# Fitting a helical minibinder to the strands of a PKD domain

A site built from β-strands poses a mixed chemical problem: a binder must cover nonpolar side chains while satisfying the polar groups it shields from water. The target here, a PKD domain-containing protein from Cytophagales, presented such a site, with glycine, valine and leucine set among polar residues.

Target sequence: MHKRYLSFLLILTGLQACEPYNLQRNTFKVCEKPSATIAYIAEGLTVEFYLTGEKGEIGSVGWDLGDGQNRVGKRFVYGYQKAGTYTVSILMANSCNDVVKASTQITVKP

Starting binder, with 65 residues and three helices: DEQRRNIEQFIRAQLRNPEPEVERFLRRMEPSEEVDEENARMIRRYIRYMRRRYLMRALIILLLL

All structures and binding outcomes described here were computed by a prediction model, and none was measured. Mutations were always made in the binder, and each trial was compared with its parent, the best design up to that point.

## Trial 1

Gln9 to Leu, Ala13 to Ser, Met29 to Leu and Met56 to Phe sent predicted binding far below the parent's. Gln9, in helix 1, had hydrogen-bonded to target Asn97 and the Asn94 backbone, which a leucine side chain cannot do. No reliable pose emerged, however, and no single mutation could be blamed.

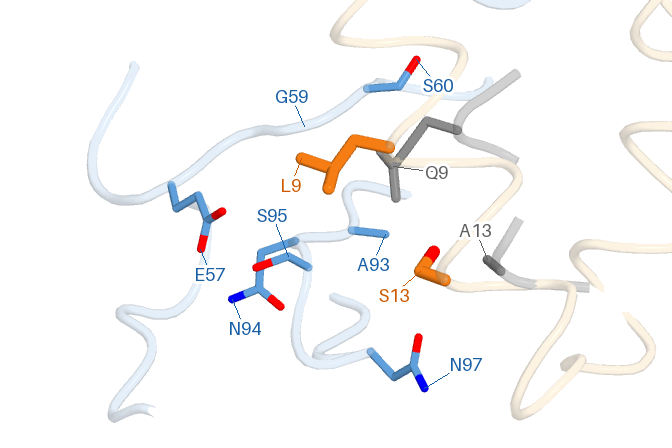
Gln9 to Leu and Ala13 to Ser near target Ser60, Asn94 and Asn97, with old side chains gray, new ones orange and target residues blue. In every panel, a dashed line is a polar contact in that particular model; the discussion ignores those that don't recur across predictions.

## Trial 2

With Gln14 to Arg and Glu33 to Asp, the modelled interaction was strongly disfavoured. Neither Gln14 in helix 1 nor Glu33 in a loop had touched the target consistently, and the variant's placement was uncertain, so contacts did not explain the loss.

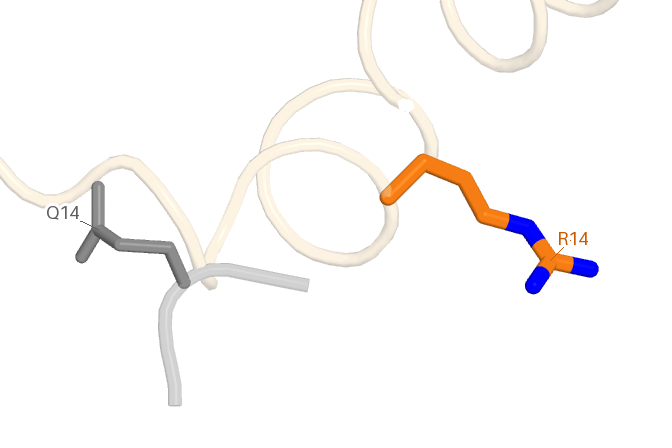
Gln14 to Arg, overlaid on the parent's pose, with no target residue close enough to draw.

## Trial 3

The predicted effect of Phe25 to Trp and Leu63 to Arg was to reduce binding greatly. Phe25, in helix 2, had rested on target Gly62, Asn70, Val72 and Leu91, whereas binder Leu63 had no lasting contact. The larger indole may have fitted poorly, though no dependable pose confirmed this.

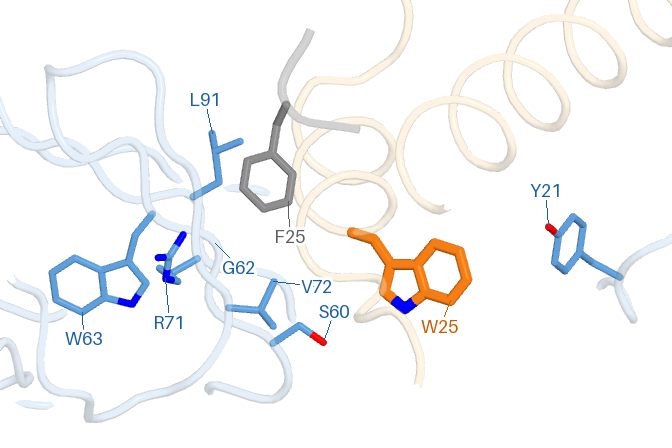
Phe25 to Trp, overlaid on the parent's pose, near target Gly62, Val72 and Leu91.

## Trial 4

Relative to the parent, Ala13 to Gly with Phe25 to Met was expected to bind far worse. The variant could not be placed reliably. Glycine may have loosened helix 1 where Ala13 met target Asn97, and methionine lacked the flat ring that had covered target Gly62.

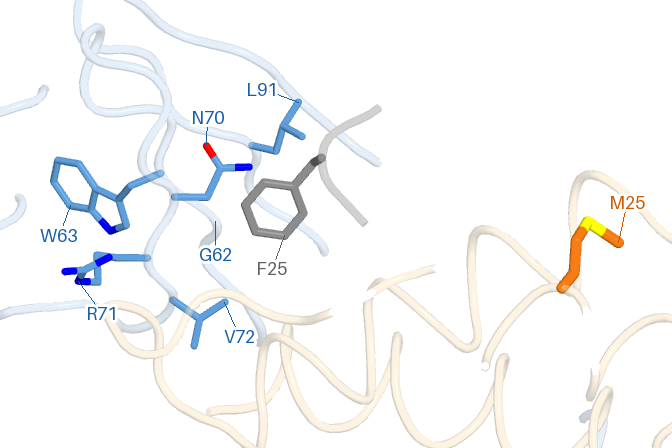
Phe25 to Met, overlaid on the parent's pose, near target Gly62, Asn70 and Leu91.

## Trial 5

For Phe10 to Leu and Glu21 to Val, computed affinity came back sharply down. The mutations removed a helix 1 ring lying across target Ser60, Val61, Gly62, Leu91 and Ala93, and a helix 2 salt bridge to target Lys101. Either loss could have mattered, and the new pose was unresolved.

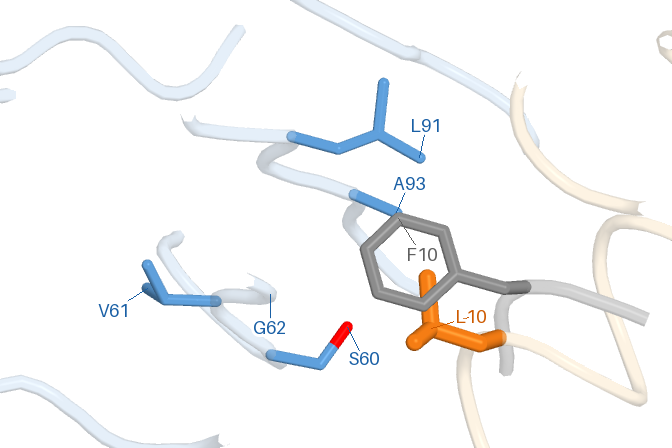
Phe10 to Leu near target Ser60, Gly62, Leu91 and Ala93.

## Trial 6

Glu33 to Asp and Glu34 to Gly raised predicted binding above the parent's. The loop's salt bridge to target Arg71 passed from Glu34 to Asp33, which also made a backbone hydrogen bond to target Gln69. Binder Ser32 gained a hydrogen bond to the target Asn70 backbone, while binder Glu2 lost one to target Lys74. Glycine's flexibility may have let the loop settle against the target. Both mutations were kept.

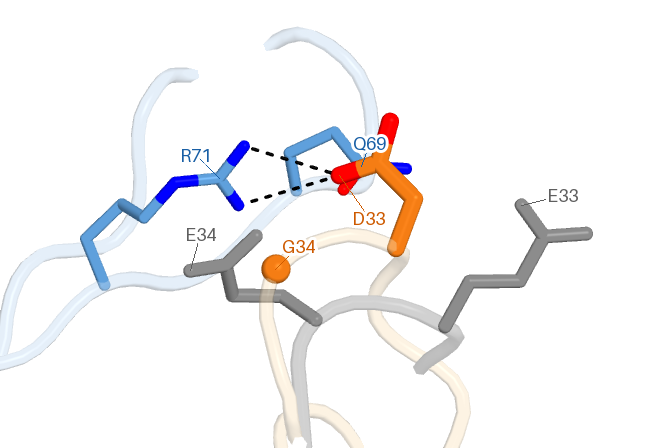
Glu33 to Asp and Glu34 to Gly beside target Gln69 and Arg71.

## Trial 7

With Glu2 to Gln, Glu21 to Arg, Ser32 to Thr and Asp33 to Val, the modelled interaction was heavily disfavoured. No clear pose was found. Valine could not keep the salt bridge to target Arg71, and arginine at binder position 21 may have repelled target Lys101.

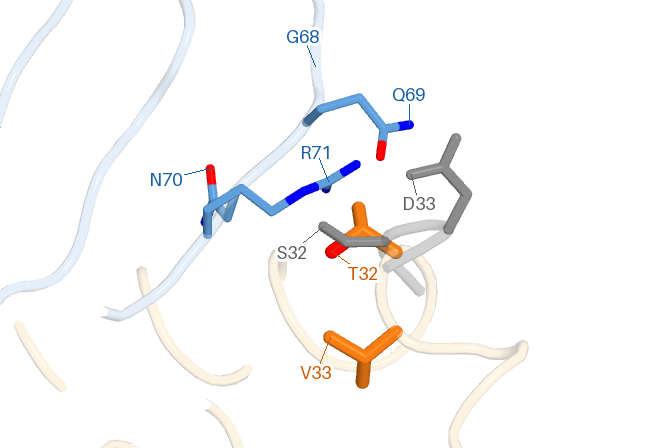
Ser32 to Thr and Asp33 to Val, overlaid on the parent's pose, near target Gln69, Asn70 and Arg71.

## Trial 8

The computed effect of Phe10 to Asn and Met29 to Phe was a large reduction in binding. Polar asparagine plausibly suited target Leu91 and Ala93 poorly, and a rigid ring at binder position 29 may have crowded target Asn70, Arg71 and Val72. The structure was too uncertain to tell.

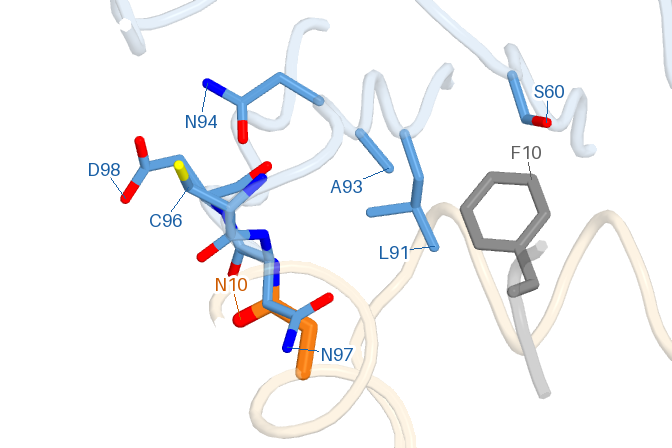
Phe10 to Asn, overlaid on the parent's pose, near target Ser60, Leu91 and Ala93.

## Trial 9

Against the parent, Arg12 to Met with Val22 to Leu was predicted to bind much worse. Met12 found new contacts with target Tyr21 and Leu23, and Leu22, in helix 2, traded target Val99 for Leu91. Binder Phe10 lost target Leu91, and binder Phe25 lost its backbone hydrogen bond to target Asn70. The longer leucine may have displaced these rings.

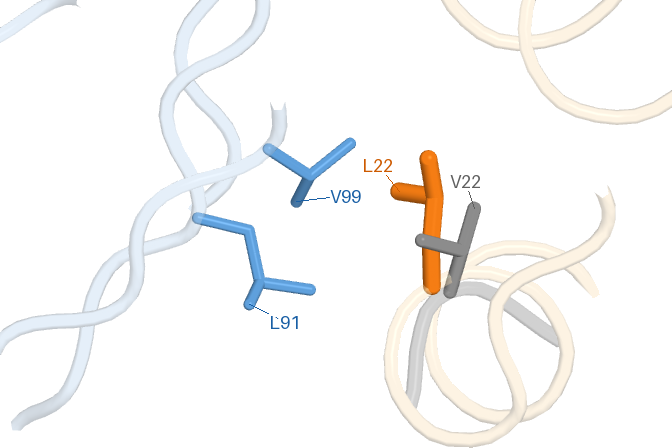
Val22 to Leu beside target Leu91 and Val99.

## Trial 10

For Ala13 to Trp and Ser32 to His, predicted affinity fell steeply. The binder had no well-defined placement. Tryptophan may have been too bulky against target Asn97, and histidine removed the hydroxyl that had bonded to the target Asn70 backbone.

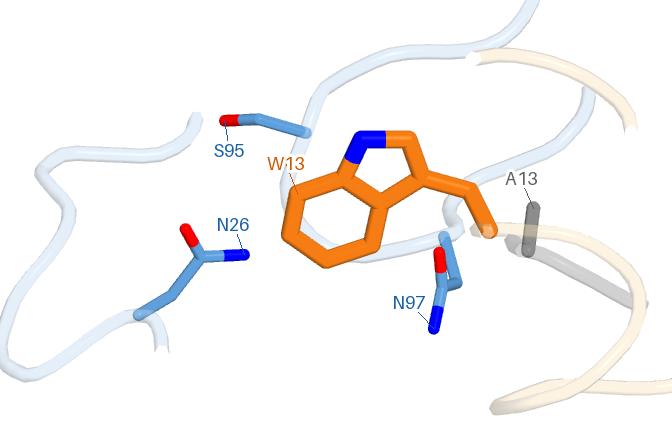
Ala13 to Trp, overlaid on the parent's pose, near target Asn26, Ser95 and Asn97.

## Trial 11

Gln9 to Met, Met29 to Leu, Pro31 to Lys and Leu65 to Gln moved predicted binding up. In the parent, Gln9 had hydrogen-bonded to target Ser60; Met9 instead lay along target Gly59, Ser60, Ala93 and Asn94. Leu29 kept its predecessor's partners, and positions 31 and 65 stayed off the interface. Broader packing by the flexible methionine was a plausible cause, though not isolated. All four mutations were carried forward.

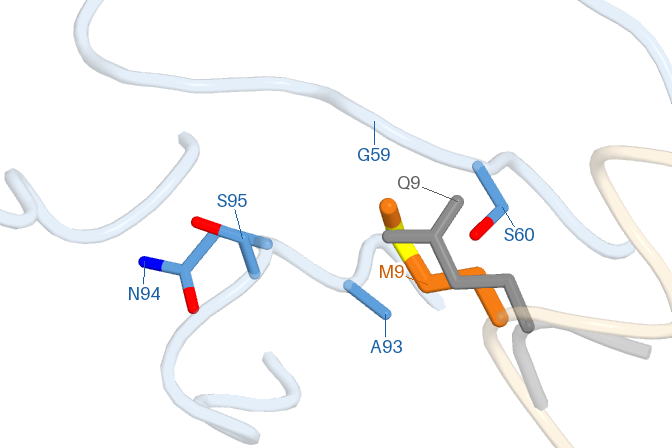
Gln9 to Met near target Gly59, Ser60, Ala93 and Asn94.

## Trial 12

With Gln3 to Tyr and Phe25 to His, the modelled interaction was disfavoured. Tyr3 kept the contact with target Val72, but the smaller, more polar His25 lost it, while hydrogen-bonding to target Asn70. Binder Phe10 also lost target Leu91, and binder Asp33 its salt bridge, suggesting a wider loosening.

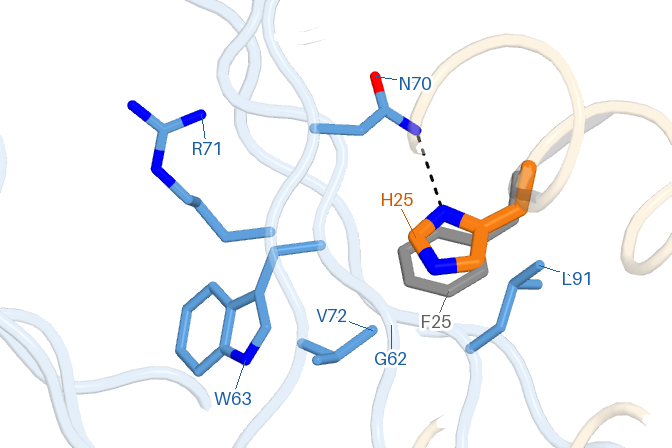
Phe25 to His, with the parent overlaid on the new pose, near target Gly62, Asn70 and Val72.

## Trial 13

The expected effect of Phe10 to Tyr and Phe25 to Ile was to weaken binding severely. No trustworthy pose remained. Tyrosine may have buried an unpaired hydroxyl near target Leu91, and branched isoleucine may have covered target Gly62 less well than a ring.

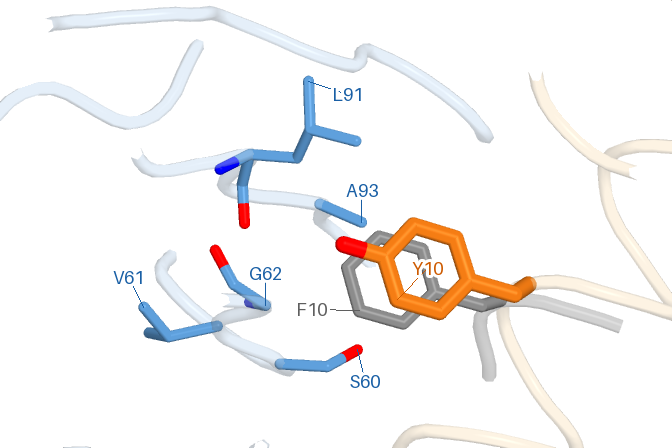
Phe10 to Tyr, overlaid on the parent's pose, near target Gly62, Leu91 and Ala93.

## Trial 14

Relative to the parent, Phe25 to Tyr with Arg28 to Trp was predicted to bind far worse. These helix 2 mutations added a hydroxyl to a closely surrounded ring and removed a salt bridge to target Asp64. With the pose in doubt, either remained a possible cause.

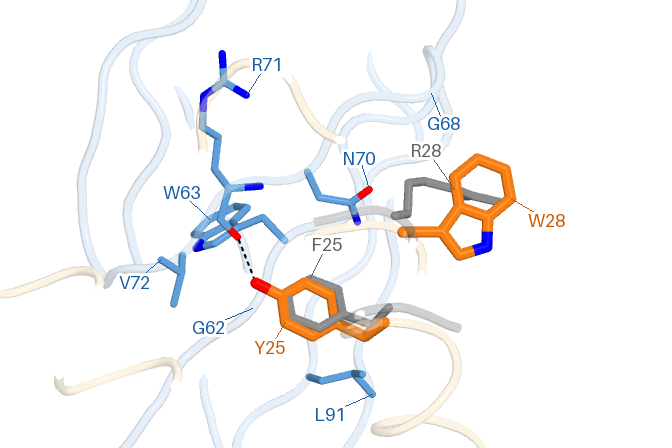
Phe25 to Tyr and Arg28 to Trp near target Gly62, Gly68, Asn70 and Leu91.

## Trial 15

For Asn6 to Phe and Glu19 to Ser, computed affinity went up. Asn6, in helix 1, had hydrogen-bonded to the target Val61 backbone. In a shifted pose, Phe6 kept contact with target Ser60 and Val72, reached Gly73 and Lys74, and made a backbone hydrogen bond to Ser60. Binder Met9 lost several contacts and Ser19 only grazed the target, so the ring's wider coverage seemed the likelier contributor. Both mutations were retained.

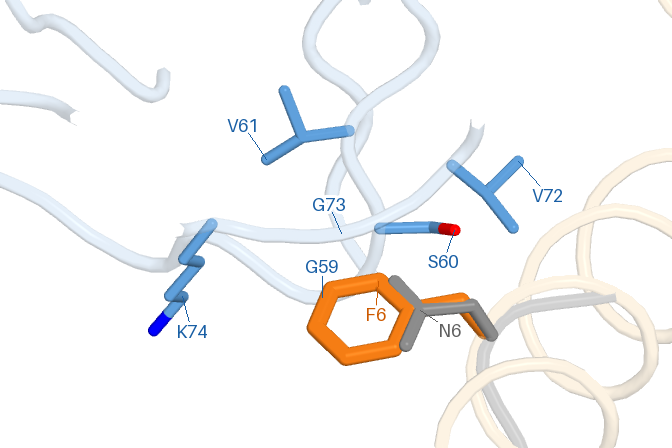
Asn6 to Phe, with the parent overlaid on the new pose, near target Ser60, Val72, Gly73 and Lys74.

## Trial 16

Arg28 to Gly and Tyr46 to Phe lifted predicted binding above the parent's. Arg28 by now only brushed target Asn70, as did Gly28, and Phe46 in helix 3 gave up a faint contact with target Tyr21. The pose shifted again: binder Met9 regained target Ser60, Ala93 and Asn94, while some other helix 1 contacts lapsed. The benefit appeared indirect, since contacts at the mutated positions did not explain it. This variant became the parent.

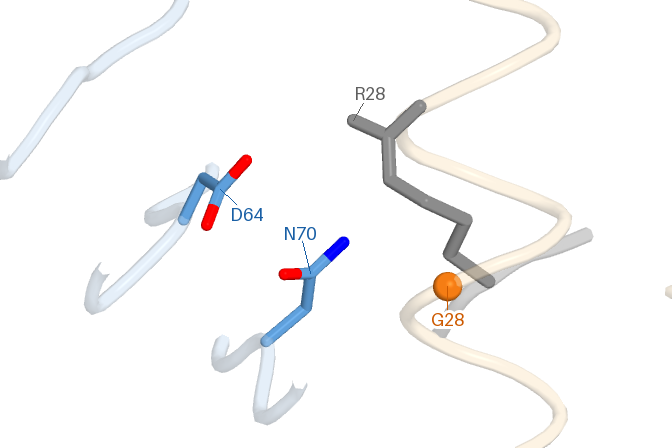
Arg28 to Gly near target Asp64 and Asn70.

## Trial 17

With Phe6 to Tyr, Phe10 to Val, Arg16 to Lys and Val22 to Met, the modelled interaction was disfavoured. Val10 no longer held the target, and Tyr6 moved onto target Val61 and Gly62, hydrogen-bonding to the Gly62 and Leu91 backbones. Lys16 scarcely reached target Asn97, while Met22 kept target Val99. Tyrosine seemed to replace the missing Phe10 ring only in part.

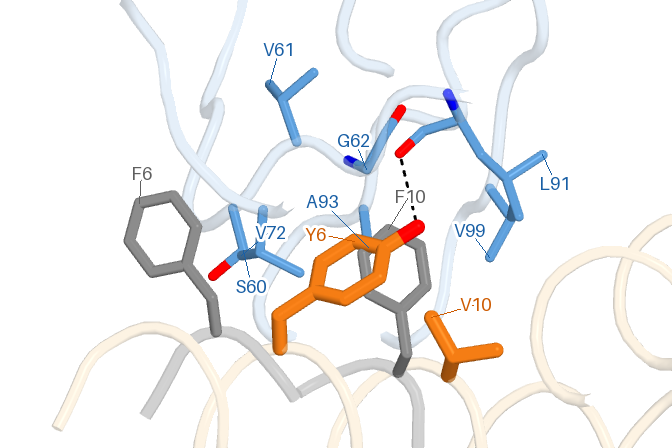
Phe6 to Tyr and Phe10 to Val near target Ser60, Val61, Gly62 and Leu91.

## The best design and what the target favoured

The trial 16 design was best overall, with a confidently modelled interface and predicted binding far better than the starting binder's. It combined the mutations of trials 6, 11, 15 and 16.

Final sequence: DEQRRFIEMFIRAQLRNPSPEVERFLRGLEKSDGVDEENARMIRRFIRYMRRRYLMRALIILLLQ

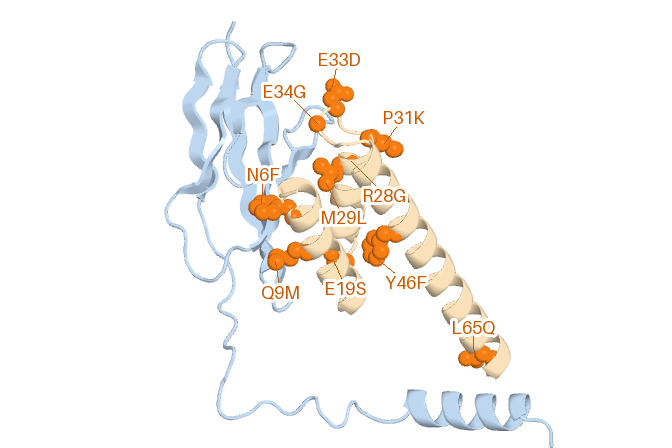
The final complex, with the target pale blue, the binder pale orange and side chains that differ from the start as orange spheres.

The predictions favoured a nonpolar face on binder helices 1 and 2, centred on Phe10 and Phe25 over target Gly62 and Leu91, where glycine's lack of a side chain presumably left room for flat rings. Binder Phe6 and Leu29 extended this face over target Val72, and binder Met9 over target Ser60 and Ala93. At the edge, short polar loop residues were favoured: binder Ser32 and Asp33, followed by Gly34, hydrogen-bonded to target Asn70 and Gln69. The final interface showed no salt bridge.

The predictions argued against replacing Phe10 or Phe25, even with other aromatics, and against changing Ala13 or enlarging Val22, which met target Asn97 and Val99 respectively. Every trial combined mutations, so these preferences for individual positions remained inferences.